Scientist: The binder covers a mostly helical, largely hydrophobic surface of Nodulation protein D 2 from Gammaproteobacteria.

Target: MNHIVIDDIRRVDLNLLVVLLALYHEQSVTKAAERLYLGQPAVSGALKRLRELVGDPLFVRQGSGMIATPRAETLVQALTPLMASLHSHLFDVPVFSPQTSVKTFRIGMSEWVEQWVMPKFLQQTYQDAPGVYFKVVNVDPYTARDAVEEGIVDVAISLDTISTQETESVQVRNMGYKTVWSQAQMSLSNPITLDEFLSKEHLLVSYRNASSSQLDQYLAQQGKSRRIRYVSPNFSSYPLLLNQQPFLATVPHGLAVIWQQNYNLTVSDVPVDYEDIKLCLLWHKRQTQDPALSWLLAHLQQAMNDGLGHP

Starting binder: SRDFFTGLYRLTNAEFYTALAILLASEEHGIDFDDLFALQQRNREDYDPETFTAASLDSLVERYRREQ

Modelled complex:
């Protein structure tokens, strides 16, 4: 649509078009006035202005009532679907029906969370929501809140988040960590001992490309350290690296179970008392009452609760 | 939900025009109306209905596409 048409529409009193539709629907000035909560003089004045705008009587007497002219019929047929669509978008209570709605959701999460939760989520929703599409946006605990606040994502799955003035957060579950290695690459006890754990080289995941983690800070408080050979923002290559070299990785329990099932890796405890992951959903407060978001949150929570791994 | 006639009739002309312009652009560009309208509502300082023009509409569409 070009600028001339848009600017011309701005010059029209668009409420005259609503009066036109009310007159057509009611076939009576009195009933149209009642429907719009106006006096009859206001509706009669609007009809006069409509007649001037269109250059047509629009409605004429037929017996004791009134009927539309052919010009009014043509206008009403053209305007009705447009105004109905506008009304529906502006004033209908937001309705979300999984079987019939067409919607794209943007979900923020890290790669390991995606691997852990989204297969179950899609399994649960694929048949029920055929018109619903998903875009995963890569976020981490340092970027998730900004992505929600800026509207980049509808919801984020993140760690250790709390509600703020602008955002809601709910903790869905806890999950512990596990130590993972290939028994073919090195023969270690199961459960692994602390001495074995500290004597080997480790793969680390760091979203900030740091050389150490909270686990390393915990070890240092006890006068201990480990050797970190490789740092990545993602876990995705680690099963291959673990099967090629004598490395250890410390990973969320749900991911460790997936790897044990698929990559011939050994899973053991972390041989220190270390704090669990608090898995949370995070969204903007303004969207809490949106039924589409409520559907999404409910199914993400279910998939997270059904996900592998324990505290 | 509001009645069809009373809902639309309560709009100021500026609000009616802005919403109608966004609806027409959403259909022309294949953009979800609710997404484009929410973008206008969130950024009302830049896209105020009282000063909304065809250029405002073009800018809103460009901003939506940039933020995809």
């Amino acid at each position: 649509m070009n600028h001339i048409v848009i600017d011309d529409i701005r010059r029209v009193d668009l409420n005259l078009l609503v009066v036109l539709l009310a007159l057509y629907h009611e076939q009576s000035v009195t009933k149209a006035a009642e429907r719009l909560y106006l006096g009859q003089p206001a509706v009669s004045g609007a009809l006069k202005r409509l007649r001037e705008l269109v250059g047509d009587p629009l409605f004429v007497r037929q017996g004791s009532g009134m009927i539309a002219t052919p010009r009014a019929e043509t206008l009403v047929q053209a305007l009705t679907p447009l105004m109905a669509s506008l009304h529906s978008h502006l004033f209908d209570v937001p309705v979300f029906s999984p079987q019939t709605s067409v919607k794209t959701f943007r979900i923020g999460m890290s790669e390991w969370v995606e691997q852990w939760v989204m297969p179950k989520f899609l399994q649960q929703t694929y048949q029920d929501a055929p018109g619903v599409y998903f875009k995963v946006v890569n976020v981490d605990p340092y970027t998730a809140r900004d992505a929600v606040e800026e509207g980049i994502v509808d919801v984020a799955i993140s760690l250790d988040t709390i509600s703020t003035q602008e955002t809601e957060s709910v903790q869905v579950r806890n999950m512990g960590y596990k130590t993972v290695w290939s028994q073919a690459q090195m023969s270690l006890s199961n459960p692994i001992t602390l001495d074995e754990f500290l004597s080997k080289e480790h793969l680390l995941v760091s979203y900030r490309n740091a050389s150490s983690s909270q686990l390393d800070q915990y070890l240092a408080q006890q006068g201990k350290s480990r050797r970190i050979r490789y740092v990545s923002p993602n876990f995705s290559s680690y099963p291959l690296l673990l099967n090629q070299q004598p490395f250890l990785a410390t990973v969320p329990h749900g991911l460790a179970v997936i790897w044990q099932q698929n990559y011939n890796l050994t899973v053991s405890d972390v041989p220190v008392d270390y704090e669990d992951i608090k898995l949370c959903l995070l969204w903007h407060k303004r969207q809490t009452q949106d039924p589409a978001l409520s559907w999404l949150l409910a199914h993400l929570q279910q998939a997270m609760n059904d996900g592998l791994g324990h505290p | 939900s509001r009645d069809f006639f009373t809902g639309l009739y309560r709009l100021t002309n500026a609000e009616f025009y802005t919403a109608l312009a966004i609806l027409l652009a959403s259909e022309e560009h294949g953009i979800d109306f609710d997404d484009l309208f929410a973008l206008q509502q969130r950024n009302r300082e830049d896209y105020d209905p009282e000063t909304f023009t065809a250029a405002s509409l073009d800018s809103l569409v460009e901003r939506y596409r940039r933020e995809q």

Colleague: All structures and binding effects here are computed predictions, not measurements.

Scientist: The first trial is Y9R/L23Y. Binder Y9 touches target N15, V18, L36 and L38; L23 touches L82 and L86. What happens to the bound state?

Colleague: It is predicted to be destabilised. R9 hydrogen-bonds to the target's L36 backbone and Y23 to S85, but they lose N15 and L86 respectively. Either replacement could be responsible.

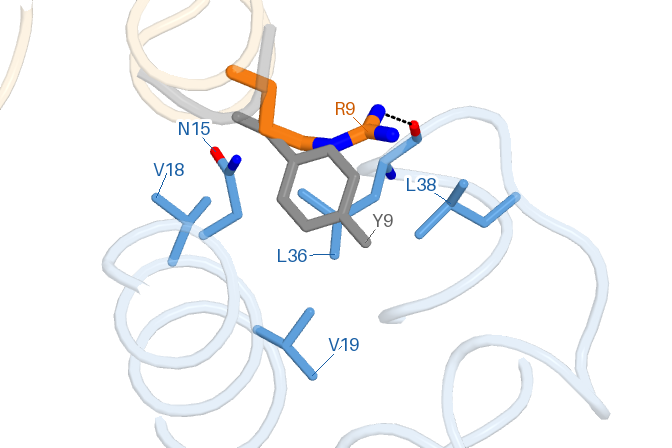
Y9R beside target V18, L36 and L38, with the old side chain gray, the new orange and target residues blue. Here and below, any dashes link polar atoms that lie close in one sampled model; only those that persist from model to model count as bonds in the text.

Scientist: Does L8A/F37W impair binding? Binder L8 lies against target M83, L86 and H87, and F37 against L90.

Colleague: Yes, predicted binding falls. W37 keeps L90, while A8 only grazes the target, probably leaving hydrophobic space unfilled.

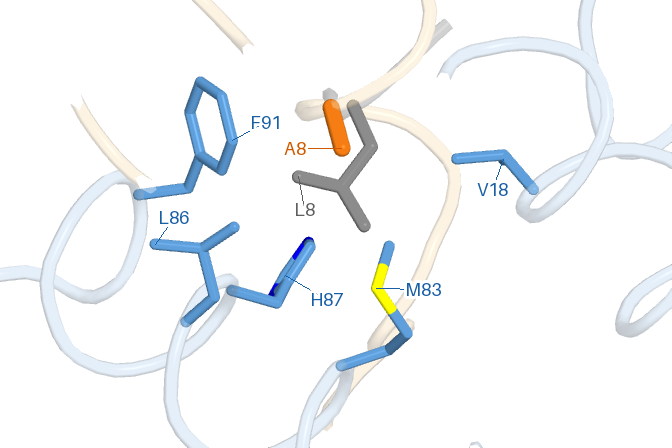
L8A near target M83, L86 and H87.

Scientist: Suppose we make Y9L/L24Q, replacing that same tyrosine and a leucine that skims target M1, I6, I9 and L82. Which way does binding move?

Colleague: Downward, most likely. No reliable pose emerges, so contacts cannot explain it.

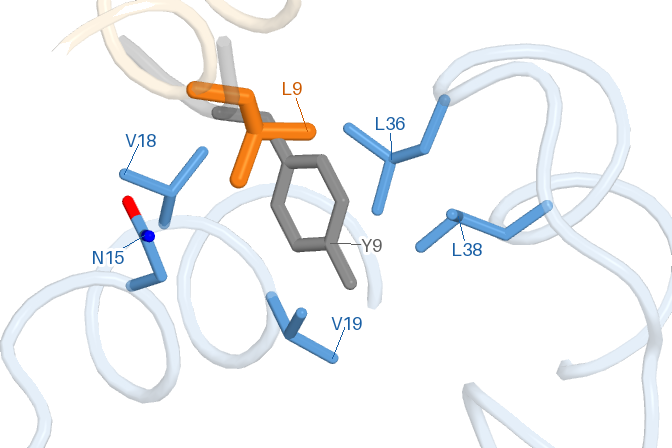
Y9L near target N15, V18 and L38.

Scientist: Does D3G/Y9R cost us anything? Binder D3 brushes target H87, and Y9 still sits by V18 and L38.

Colleague: No, it gains predicted binding and becomes the working design. R9 packs against target V18, L36 and L38 and again bonds to the L36 backbone; arginine offers a greasy stem with a polar tip. Either L23Y was the earlier liability or D3G helps here, perhaps both.

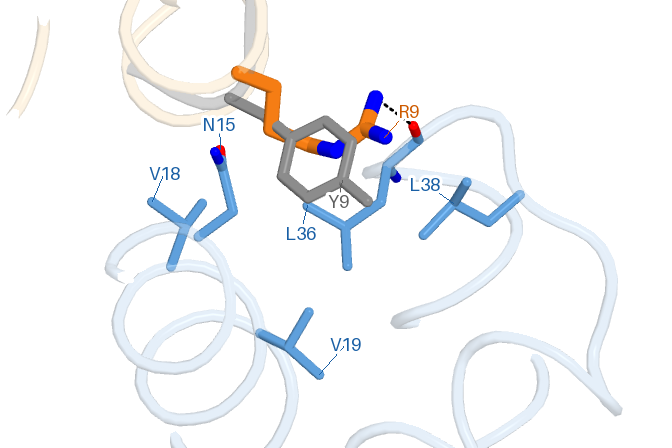
Y9R beside target V18, L36 and L38.

Scientist: How does Y17Q/F33Y affect the bound state? Binder Y17 covers target I6, I9 and R10; F33 covers L86, H89 and L90.

Colleague: It is strongly destabilised in the prediction, with no dependable pose. Both replacements add polarity against hydrophobic patches, a possible cause.

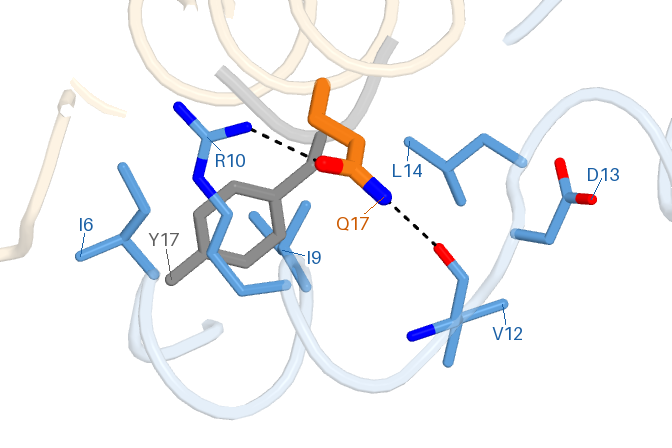
Y17Q near target I6, I9 and R10.

Scientist: Is binding impaired by F4M/L23D? Binder F4 rests on target L21, M83, A84 and H87, and L23 on L82 and L86.

Colleague: Yes, severely, as modelled. M4 finds no stable contact. D23 hydrogen-bonds to target S85, H89 and the L86 backbone, which may not repay putting a charge among leucines.

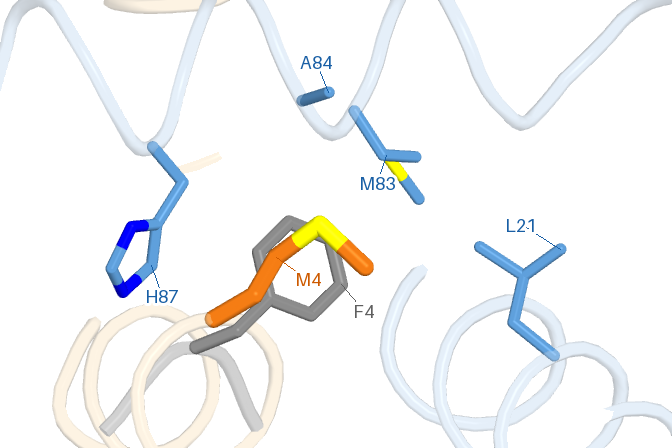
F4M near target L21, M83, A84 and H87.

Scientist: If the working design acquires L8M/F52W, where does binding go? Binder L8 now meets target V18, M83 and H87; F52's backbone bonds to R10.

Colleague: Sharply downward, most likely. W52 keeps that bond, but M8 trades target V18 and M83 for L86 and F91. Leucine's branched shape may fit better, though tryptophan's bulk could also matter.

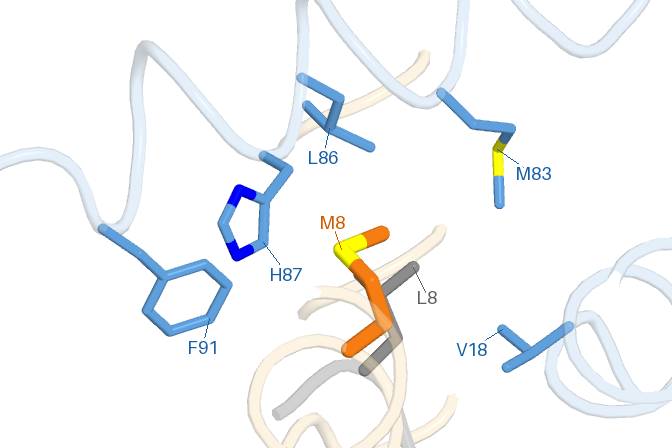
L8M among target V18, M83, L86 and F91.

Scientist: Is there a cost to L8K/E27I? It replaces that leucine and a glutamate just reaching target S85.

Colleague: Yes, a large predicted loss, without a trustworthy pose. Lysine would bring charge into a hydrophobic site, a plausible reason.

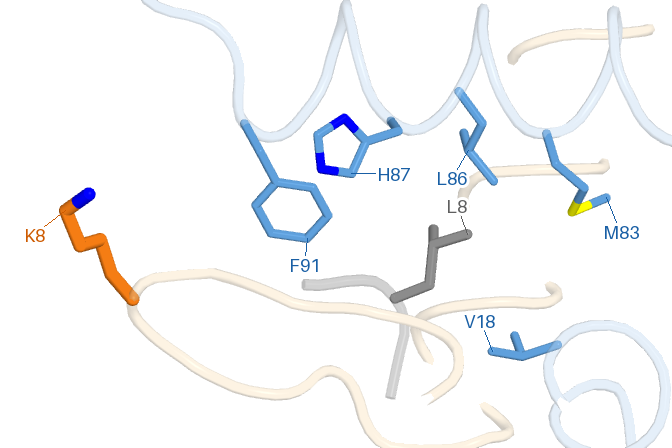
L8K near target V18, M83 and L86, with the variant laid onto the earlier pose.

Scientist: What does L24I/A25L do to the bound state? Binder L24 contacts target M1 and L82; A25 grazes M1.

Colleague: The model destabilises it greatly and leaves the pose uncertain. Both residues stay hydrophobic, so shape or crowding may be at fault.

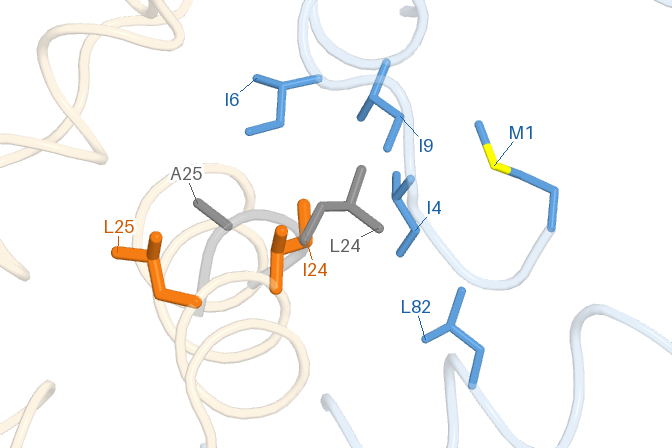
L24I/A25L near target M1, I6 and L82.

Scientist: Does Y17F/F37Y impair binding? The binder's rings lie on target I6, I9 and R10, and on L90, respectively.

Colleague: No, predicted binding improves, and both replacements carry forward. The rings keep their partners, and binder L20 gains target L14. Shedding a hydroxyl may suit the isoleucine patch, but neither edit is isolated.

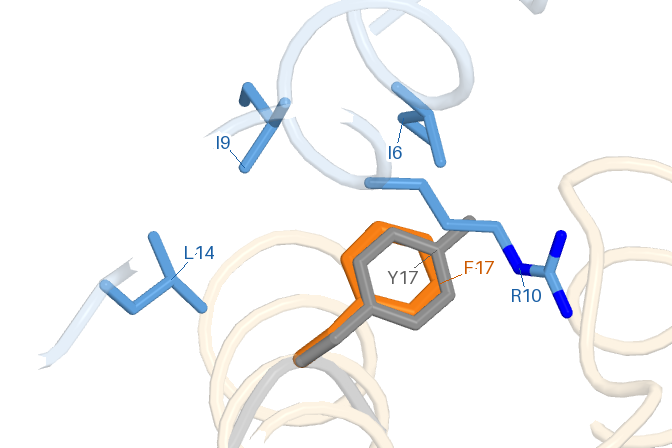
Y17F beside target I6, I9 and R10.

Scientist: Which direction would L8N/F17Y take us? Binder L8 now touches target V18, M83, L86, H87 and F91; F17 covers I6, I9 and R10.

Colleague: Steeply downward, we would expect, and no pose is convincing. Earlier designs accommodate Y17, so suspicion falls on the small, polar asparagine.

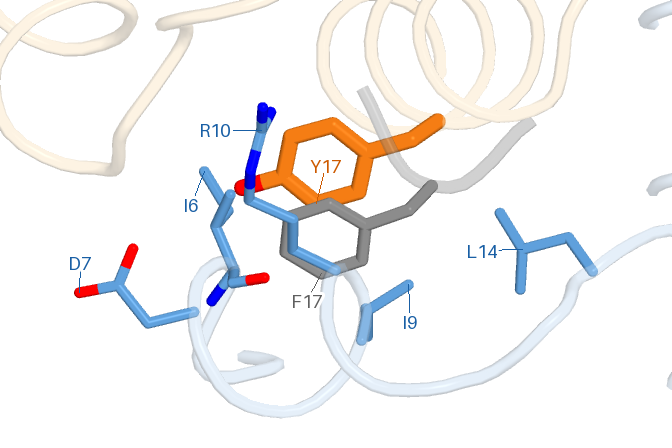
F17Y near target I6, I9 and R10.

Scientist: Do we pay anything for R9M/F16L? Binder R9 meets target V18, L36 and L38; F16 spans L14, V18, M83 and L86.

Colleague: Yes, predicted binding drops. M9 touches only target N15 and V18, and L16 only L14. Methionine lacks arginine's hydrogen-bonding tip, and leucine seems too small to bridge that patch.

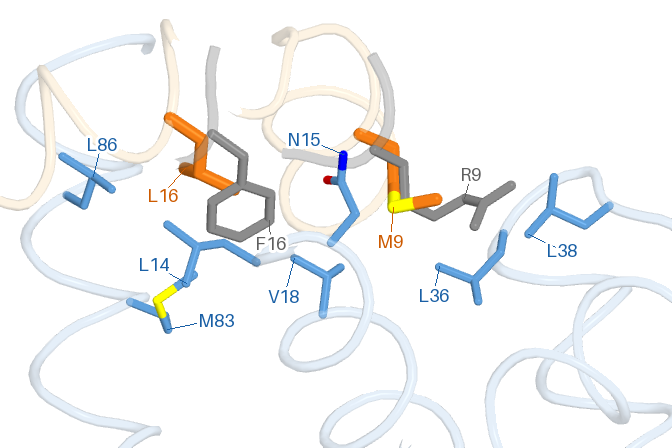
R9M/F16L among target L14, V18, L36 and M83.

Scientist: How would you characterise the bound state with N13F/L24R? Binder N13 hydrogen-bonds to the backbone of target V12 and L14; L24 touches M1 and L82.

Colleague: Heavily destabilised, by prediction, with no credible pose. Phenylalanine's side chain cannot make those bonds, and arginine puts charge by hydrophobic residues; either might explain it.

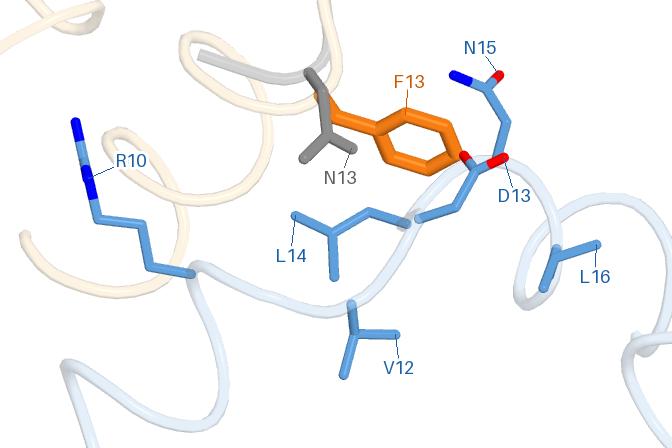
N13F near target V12 and L14, with the variant laid onto the earlier pose.

Scientist: Does L23I/A55V weaken binding? Binder L23 sits on target L82 and L86; A55 skims H3.

Colleague: Yes, greatly, in the model. V55 still only skims H3, while I23 exchanges target L82 for H89. Binder L8 and L20 also lose contacts, so branching nearer the backbone may disturb the fit.

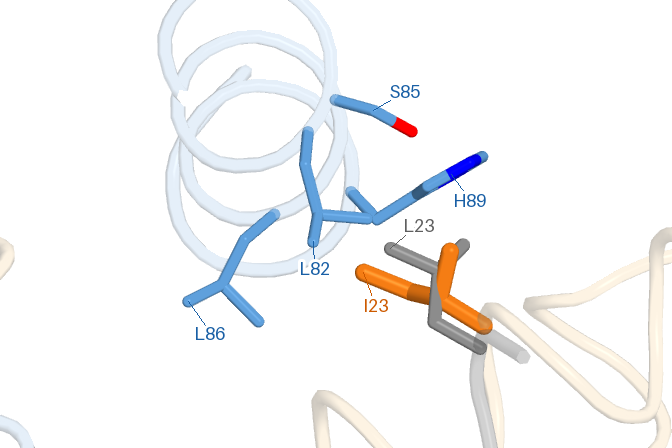
L23I beside target L82, L86 and H89.

Scientist: With F4M/E27Q, which way would binding move? Binder F4 contacts target L21, M83, A84 and H87; E27 has no lasting partner.

Colleague: Upward, most likely, giving a new working design. M4 moves to target A22, H25, E26 and R35, while binder F5 takes over M83, A84 and H87. Q27 merely brushes L82. The rearranged loop may pack better, which casts suspicion on L23D in the earlier F4M pairing, though the backgrounds differ.

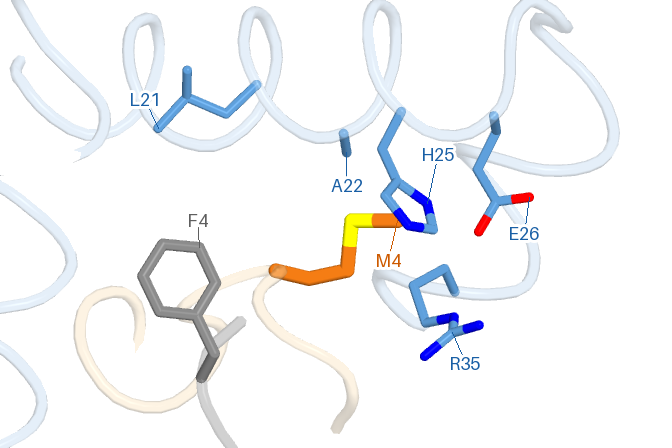
F4M near target A22, H25, E26 and R35, with the old binder laid onto the new pose.

Scientist: Does E45A/D48P cost any binding? Neither binder loop residue steadily touches the target.

Colleague: No, predicted binding holds about level, and the working design stays unchanged. The new residues also lack steady contacts, probably why little changes.

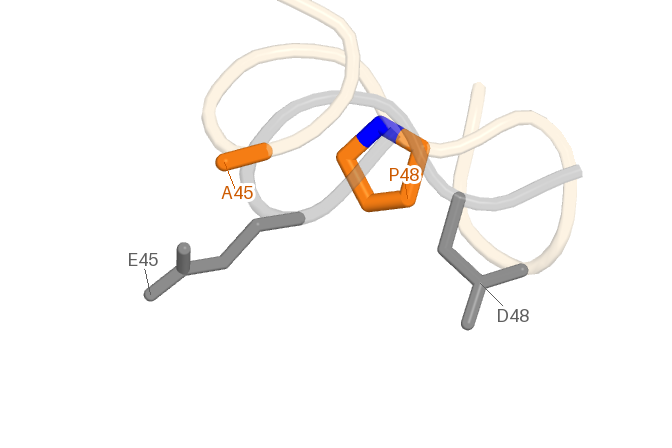
E45A/D48P, with no target residue close enough to draw.

Scientist: Which design is best overall?

Colleague: The one carrying D3G/F4M/Y9R/Y17F/E27Q/F37Y, predicted to bind far better than the start, with a confidently modelled interface.

Final binder: SRGMFTGLRRLTNAEFFTALAILLASQEHGIDFDDLYALQQRNREDYDPETFTAASLDSLVERYRREQ

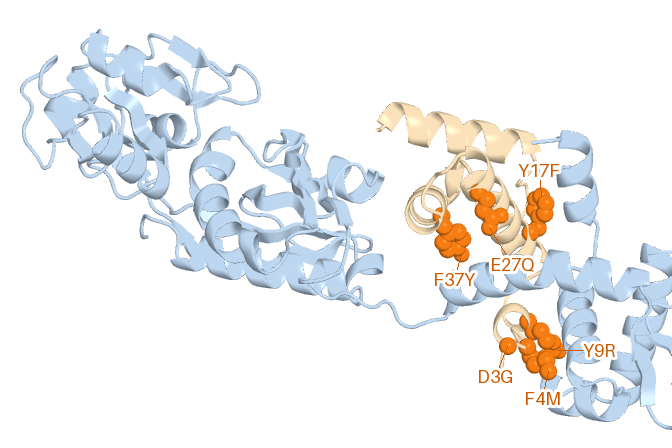
The final complex, with the target pale blue, the binder pale orange and changed side chains as orange spheres.

Scientist: What does this target want from a binder?

Colleague: The predictions favor well-fitted hydrophobic side chains: binder L8 and F16 over target V18, M83 and L86, F5 by L21 and H87, and L23 and L24 at L82. They favor aromatic rings too, with binder F17 on target I6 and I9, and F33 and Y37 on L90. Binder N13 and R9 add hydrogen bonds to the target backbone, and flexible M4 suits the patch around target H25.

Since every trial pairs two replacements, individual preferences remain inferences. Still, the predictions argue against shrinking binder positions 8 or 16, putting polar or charged side chains at 8, 23 or 24, losing the ring at 17, or assuming that isoleucine or methionine can stand in for leucine.